Q: A tryptophan on a strand of the target, a DUF551 domain-containing protein from Acinetobacter, offers a broad ring beside loops rich in acidic residues. The binder is a nanobody, numbered sequentially rather than by an antibody scheme.

The target is: MAEWISVKDELPNSDDPVLIKTSRNKIYSAYLDLEHVYEDDSVWKRTWLSNLNSAEIANYLDECEEIIQWSSMPK

The starting nanobody is: EVQLLESGGGLVQPGGSLRLSCAASGRSISNLIMAWFRQAPGKERELVSEIISRRRIYYADSVKGRFTISRDNSKNTLYLQMNSLKPEDTAVYYCNALRFTIDKIYSYWGQGTLVTVSS

Folding the sequences together gives this model.
């Protein structure tokens, strides 16, 4: 059975489909995109994207709403 | 925390092969970005190969076609298969893991395993 993992403890693999839960208890089907911002600088960009249309999940959130947890996809 | 322990290094003739292992403990590696670095005497440490995601694997130009990175999440172990070894591959090889959180990136390093390619 999949467990909810705090984003403060660990983020999922880049590109893997997951479920995410927000601070308002909303659930989305999403994936994390991790990209180097500058080659050789080890600077990384984190972006949550919808599995449905690759739109940024942030576009659907209220001003104070945050992504707080994620879980592996069922099956 | 994550502890990494490399093994599989040794002395090998040019053209030979070695398989390095990096056993992880303390945390599952399944969501970590895993990499191999190497450092030759008198040189700076360099990235050899990195698994960013299932579809995104990086190899340095000097090792492409000869080295293969892989991992076995059930054994919590990262591997580096090194074929067609050259004297230039002589170095201490280090396992690296990155754990991403929303706020920080935590970096973990092993102590290294020595690979010597010489006749």
């Amino acid at each position: 059975m999949a467990e909810w993992i705090s984003v403060k403890d660990e983020l999922p693999n880049s590109d893997d489909p997951v479920l995410i839960k927000t601070s308002r208890n909303k659930i989305y089907s999403a994936y994390l995109d991790l990209e180097h911002v500058y080659e050789d600088d080890s600077v990384w960009k984190r972006t949550w994207l919808s599995n449905l249309n690759s739109a940024e999940i942030a576009n659907y959130l209220d001003e104070c709403e945050e992504i707080i947890q994620w879980s592996s996809m069922p099956k | 925390e994550v502890q990494l322990l490399e093994s599989g290094g040794g002395l090998v003739q040019p053209g030979g092969s070695l398989r390095l292992s990096c056993a992880a403990s303390g945390r599952s590696i399944s969501n970590l970005i895993m990499a191999w670095f190497r450092q030759a005497p008198g040189k700076e440490r360099e990235l050899v190969s990195e698994i960013i995601s299932r579809r995104r694997i990086y190899y340095a130009d000097s090792v492409k076609g000869r080295f293969t990175i892989s991992r076995d999440n059930s054994k919590n172990t990262l591997y580096l298969q090194m074929n067609s070894l050259k004297p230039e591959d002589t170095a201490v090889y280090y396992c690296n893991a990155l754990r991403f959180t929303i706020d920080k990136i935590y970096s973990y390093w092993g102590q290294g395993t020595l690979v010597t390619v010489s006749s």

How do they meet?

A: Every structure and outcome here is computed, not measured. That tryptophan, W44, touches the binder's I33 in CDR1, I52 in CDR2, and L98, F100 and I105 in CDR3. CDR3 also hydrogen-bonds to the backbone of target V7, D9 and L11, while binder R27 and R56 form salt bridges. Each round mutates the baseline, meaning the best nanobody so far.

Q: Is predicted binding preserved, improved, or reduced following I33L/R55P/L98I?

A: Greatly reduced. L33 still meets target W44, but I98 loses it, perhaps because its side chain branches nearer the backbone. P55 gives up a faint contact with target D15, and binder N31 loses its hydrogen bond to target N13.

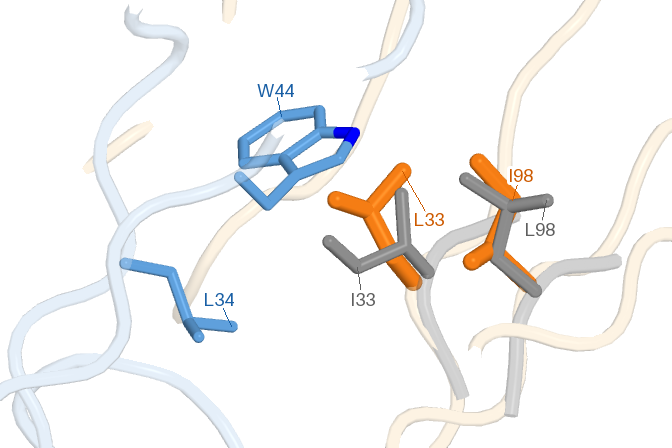
I33L and L98I near target L34 and W44, with old side chains gray, new ones orange and target residues blue. Throughout, dashed lines are the polar contacts of just the one model drawn; a bond that most other predictions lack is treated as absent in the text.

Q: Where does S53T/R56G/R99K/T101A land relative to the baseline in the predictions?

A: Far below it, with no reliable placement on the target. Glycine cannot make R56's salt bridges to target D15 and D33, a plausible cost. But S53 also bonds to D15, and R99 and T101 hold CDR3 against target D9, so the blame is uncertain.

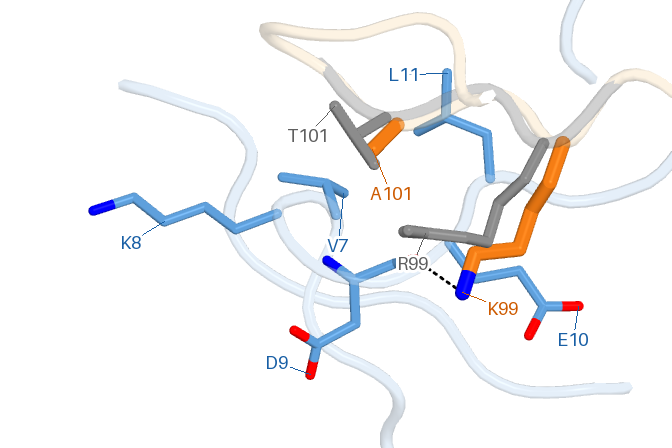
T101A and R99K beside target V7 through L11.

Q: Say whether L32Y/S53N/R55G/F100M raises predicted binding.

A: It doesn't; it lowers it sharply, and the binding mode becomes uncertain. Binder L32 and R55 only graze the target, so the likelier losses are S53's hydrogen bond to target D15 and F100's ring among target L11, L34, W44 and R46.

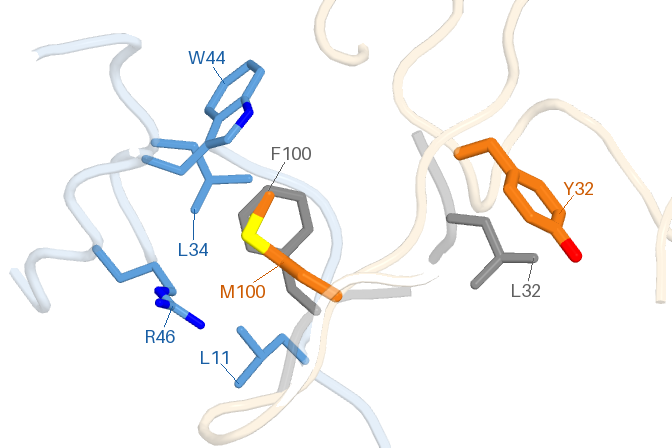
F100M and L32Y with target L11, L34, W44 and R46.

Q: Does I52W/R55K preserve, improve, or reduce predicted binding?

A: It reduces it. W52 keeps target W44 and adds L34, but binder I33 loses W44, S53 loses target S14, and N31 loses its bond to target N13. The larger ring may crowd its neighbors. K55 makes no lasting contact.

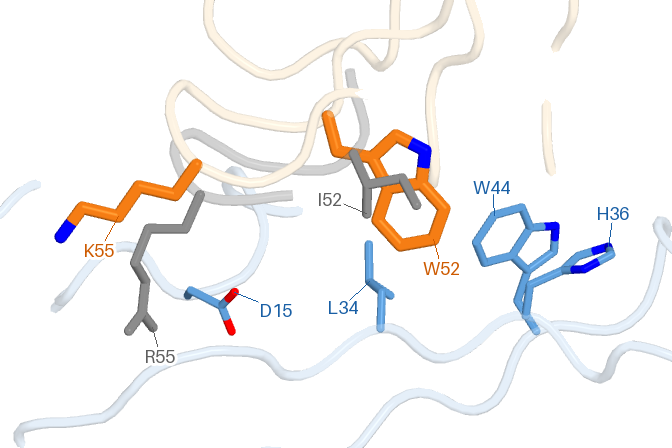
I52W and R55K with target D15, L34, H36 and W44.

Q: Where is N31P/S53L/D103N predicted to land against the baseline?

A: Far below, without a dependable docking. In CDR1, N31 hydrogen-bonds to target E10 and the N13 backbone, and proline has no donor to offer. Leucine likewise cannot replace S53's bond to target D15. Binder D103 only brushes target R46, making it a weaker suspect.

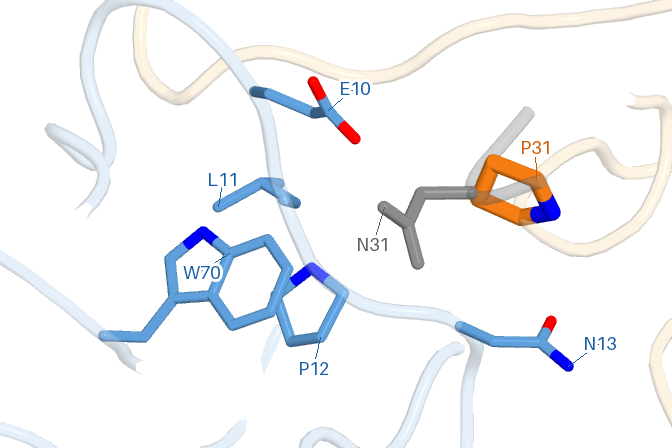
N31P near target E10 through N13 and W70.

Q: Say whether I52F/R55H/F100W raises modelled binding.

A: It doesn't; binding falls steeply. W100 retains F100's contacts, F52 adds target H36, and H55 stays clear. Yet binder S53, L98 and K104 lose contacts with target D15, W44 and R46, respectively. Extra bulk around W44 may push the loops out of place.

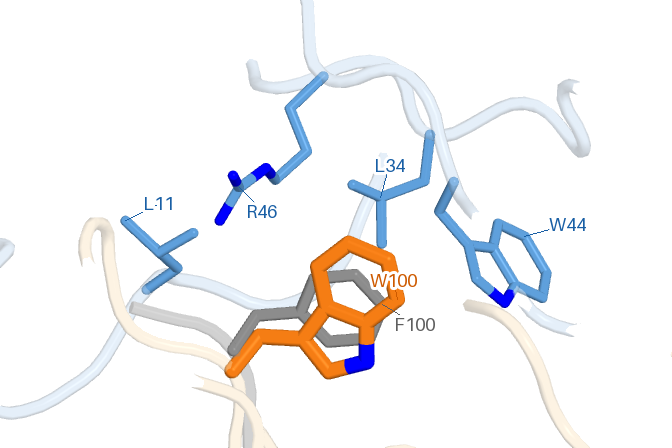
F100W among target L11, L34, W44 and R46.

Q: Is predicted binding preserved, improved, or reduced following Y58K/I102V?

A: Improved, and both mutations enter the baseline. The contacts don't explain why. V102 keeps I102's backbone bond to target V7 and its contact with V7 and K8, position 58 engages the target in neither version, and binder K104 loses its bond to target R46. A positive charge might suit this acidic target from a distance.

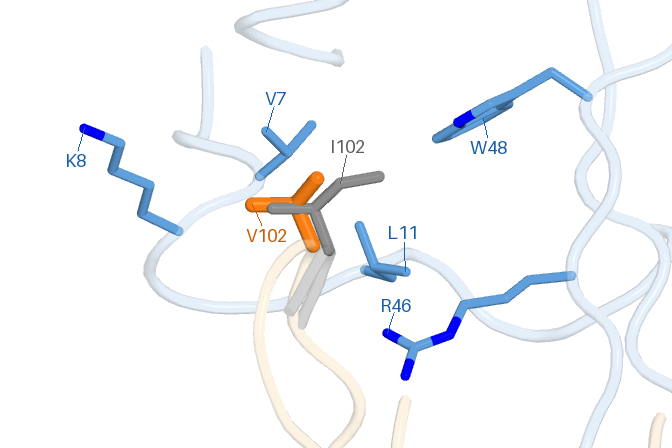
I102V with target V7, K8, L11, R46 and W48.

Q: Where do the predictions put R27Y/K58R/T101P relative to the baseline?

A: Far below it, and no trustworthy arrangement emerges. Tyrosine cannot reproduce R27's salt bridges to target D9 and E10. Proline may also distort CDR3 where T101 rests on target K8 and D9 and bonds through its backbone to R46. K58R keeps the charge.

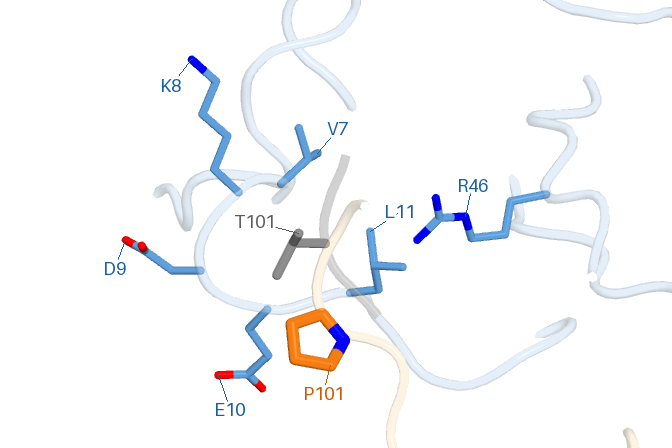
T101P beside target V7 through L11 and R46.

Q: Say whether S53N/F100M/V102I raises expected binding.

A: It doesn't; it lowers it. N53 only skims target N13 to D15, without serine's hydrogen bond. M100 keeps the backbone bond to target L11 but loses target L34, as does binder I33. A flexible methionine may fill this space less well than a ring. I102 makes the same contacts as valine.

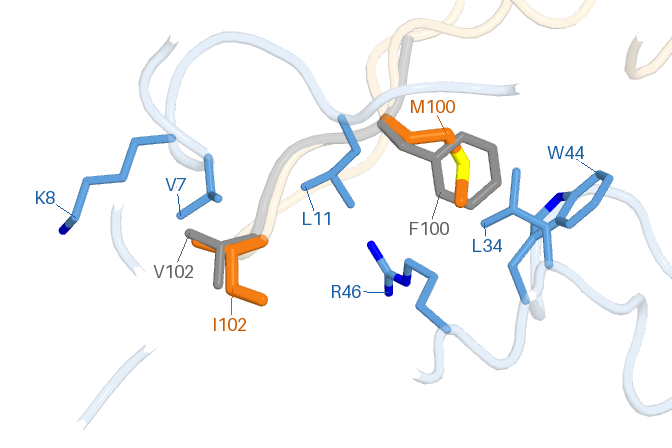
F100M and V102I with target V7, K8, L11, L34, W44 and R46.

Q: Is modelled binding preserved, improved, or reduced after K58D/L98G?

A: Heavily reduced, with the nanobody's position unresolved. Glycine removes the side chain that L98 lays against target W44 and may loosen CDR3. Binder K58 has no stable contact to lose, though an aspartate could be repelled by the target's acids.

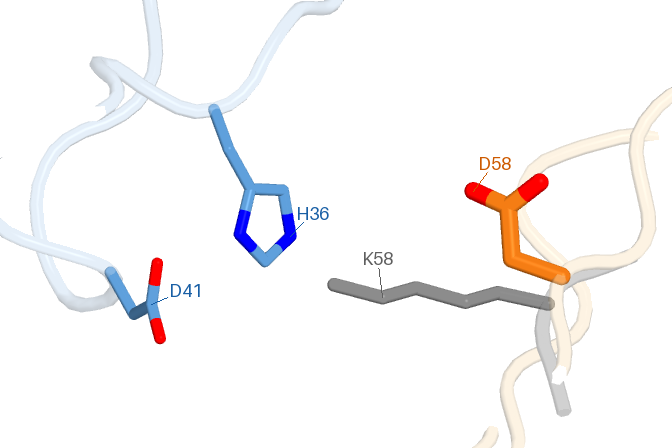
K58D with target H36 and D41.

Q: Where is V102H/I105R expected to land relative to the baseline?

A: Far below it. H102 keeps target V7 and gains a backbone bond to R46, but loses K8. R105 trades isoleucine's firm contact with target W44 for glancing ones with D41, S42, W44 and R46. A long, charged side chain seems a poor fit between that ring and another arginine.

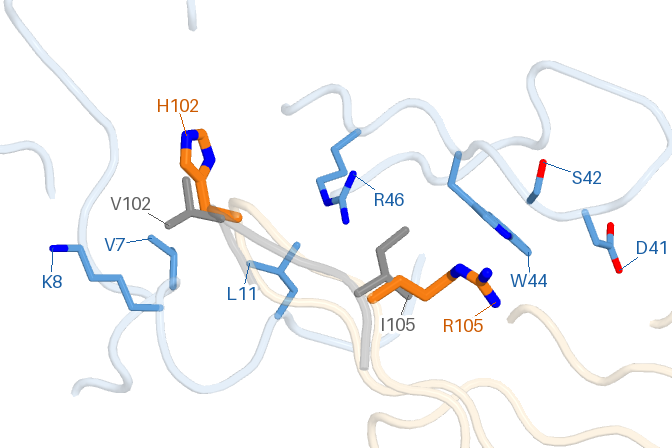
V102H and I105R with target V7, K8, L11, D41, S42, W44 and R46.

Q: Say whether S30R/L32S/R56K raises predicted binding.

A: It does, and all three carry forward. Where S30 only grazes target N13, R30 bonds to it through the backbone and forms a salt bridge with D16. K56 holds target D33 and the L34 backbone but lets go of S14 and D15. Position 32 stays off the interface. Binder K104 regains target R46, while N31 loses target W70. The new salt bridge is a plausible cause, but is not tested alone.

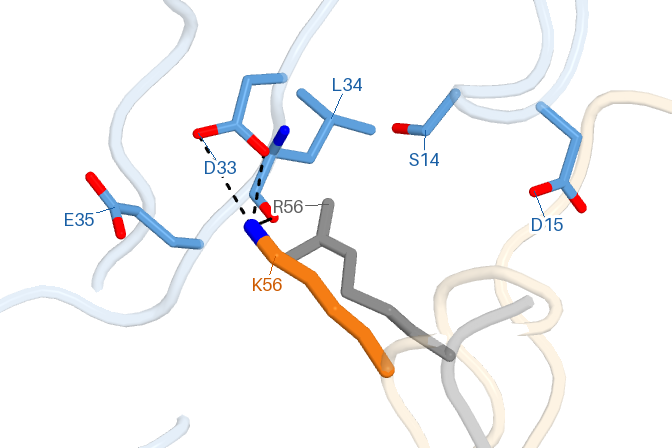
R56K with target S14, D15, D33, L34 and E35.

Q: Is predicted binding preserved, improved, or reduced following R30K/I52P/S53A?

A: Strongly reduced. K30 keeps the backbone bond to target N13 but loses the D16 salt bridge, so charge alone may not suffice there. P52 leaves target W44 and bonds through its backbone to N13. A53 settles against target S14 and binder I105 reaches target R46, apparently too little to compensate.

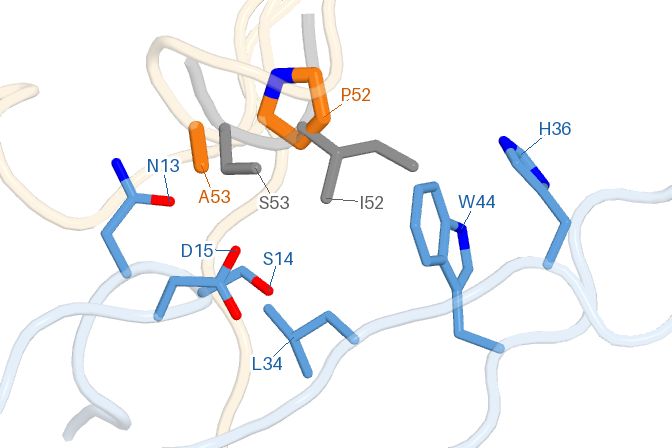
I52P and S53A with target N13 through D15, L34, H36 and W44.

Q: Where does I33V/L98Y land against the baseline, as computed?

A: Below it. The shorter V33 keeps target W44 but no longer reaches target L34. Y98 meets W44 as leucine does, so its ring adds no new partner, although binder I105 gains target R46. The lost hydrophobic contact may be the cost.

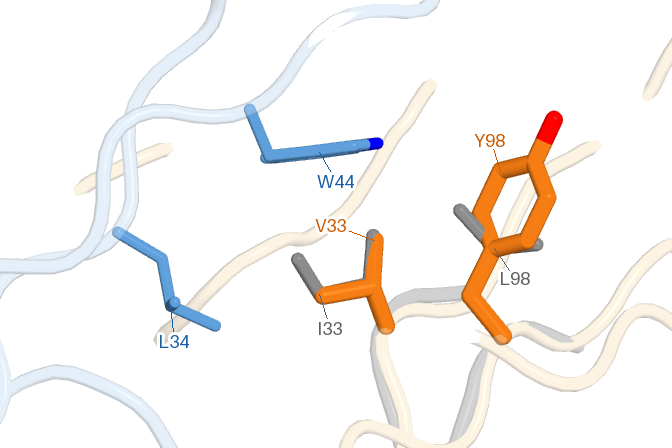
I33V and L98Y beside target L34 and W44.

Q: Say whether N31V/I33D/I105V raises modelled binding.

A: It doesn't; it lowers it greatly. V31 loses the hydrogen bonds to target E10 and N13. D33 drops target L34 and sets a charge against W44, probably unfavorably, while V105 hardly reaches that ring. Binder R30 shifts toward target E10 and W70, E50 loses W44, and F100 loses target R46.

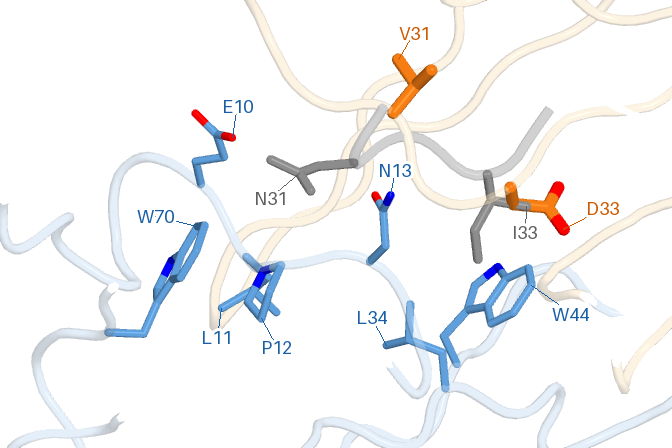
N31V and I33D with target E10 through N13, L34, W44 and W70.

Q: Does R30K/S53P/R54K preserve, improve, or reduce expected binding?

A: It reduces it severely, leaving no credible model of the complex. In the baseline, binder R30 pairs with target D16, and R54 holds target D15 by a salt bridge and a backbone bond. Lysines keep the charge but offer fewer hydrogen bonds, and P53 may bend CDR2 away from D15.

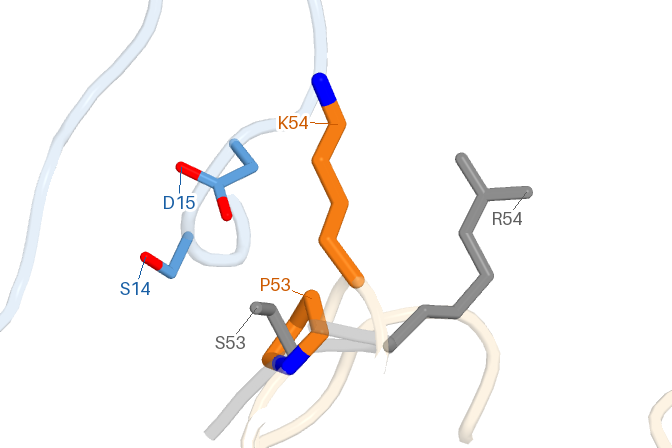
S53P and R54K near target S14 and D15.

Q: Where is S53R/F100L/V102A predicted to land relative to the baseline?

A: Far below it. L100 and A102 keep their backbone bonds, but lose side-chain contact with target L11 and K8, respectively, suggesting that those bonds alone aren't enough. R53 leans on target D15 without forming a salt bridge, and binder I52 gains a backbone bond to target N13.

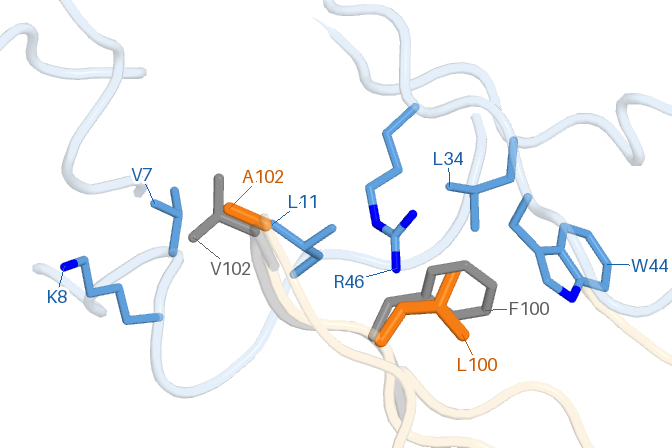
F100L and V102A with target V7, K8, L11, L34, W44 and R46.

Q: Say whether M34L/R54Y/I57T/K104E raises predicted binding.

A: It does, and all four are kept. Y54 still lies against target D15 without arginine's bonds, and neighboring binder R55 takes over the salt bridge. E104 keeps the backbone bond to target R46, whose charge may favor glutamate, though no salt bridge appears. Binder positions 34 and 57 stay off the interface, and R30 loses its bond to target N13. No single mutation can be credited.

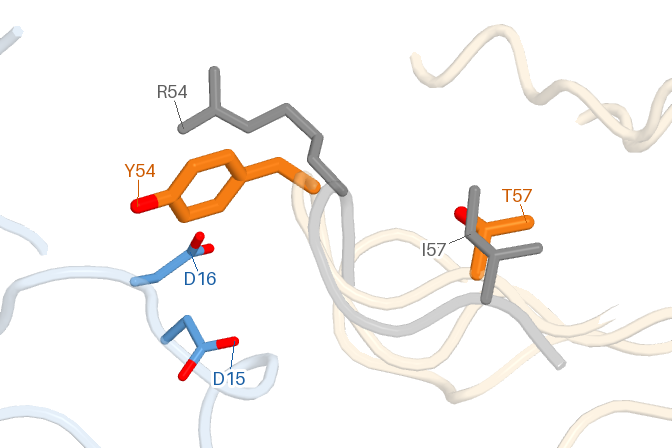
R54Y and I57T with target D15 and D16.

Q: Which design is best overall?

A: This latest baseline, carrying S30R/L32S/M34L/R54Y/R56K/I57T/Y58K/I102V/K104E. It is predicted to bind far better than the start, with a confidently modelled interface.

Its sequence is: EVQLLESGGGLVQPGGSLRLSCAASGRSIRNSILAWFRQAPGKERELVSEIISYRKTKYADSVKGRFTISRDNSKNTLYLQMNSLKPEDTAVYYCNALRFTVDEIYSYWGQGTLVTVSS

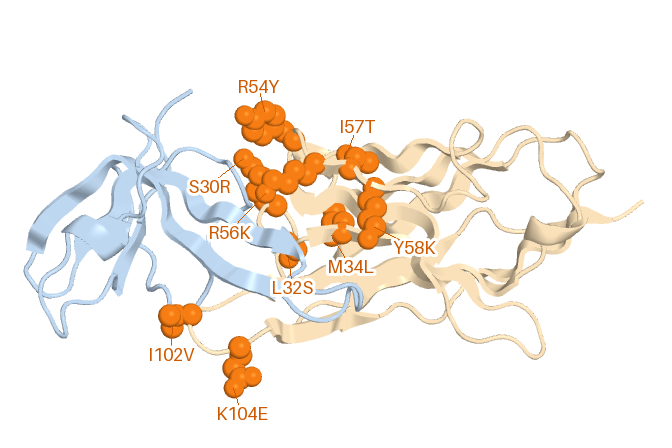
The whole final complex, with the target pale blue, the binder pale orange and side chains that differ from the start as orange spheres.

Q: What does this target want from a binder?

A: The predictions favor a snug hydrophobic collar around target W44, made of binder I33, I52, L98 and I105, with F100's ring also spanning target L11, L34 and R46. They favor a CDR3 whose backbone bonds to target V7, D9, L11 and R46, with threonine at 101 and valine at 102.

Along the acidic side, they favor binder R30 facing target D16, and R55 and K56 facing D15, with K56 also reaching D33. The small polar N31 and S53 supply hydrogen bonds to target N13 and D15.

Because mutations come in groups, the cautions are inferences. The predictions disfavor enlarging, shrinking or charging the collar, replacing binder N31, S53 or F100, and putting proline or glycine into the contacting loops.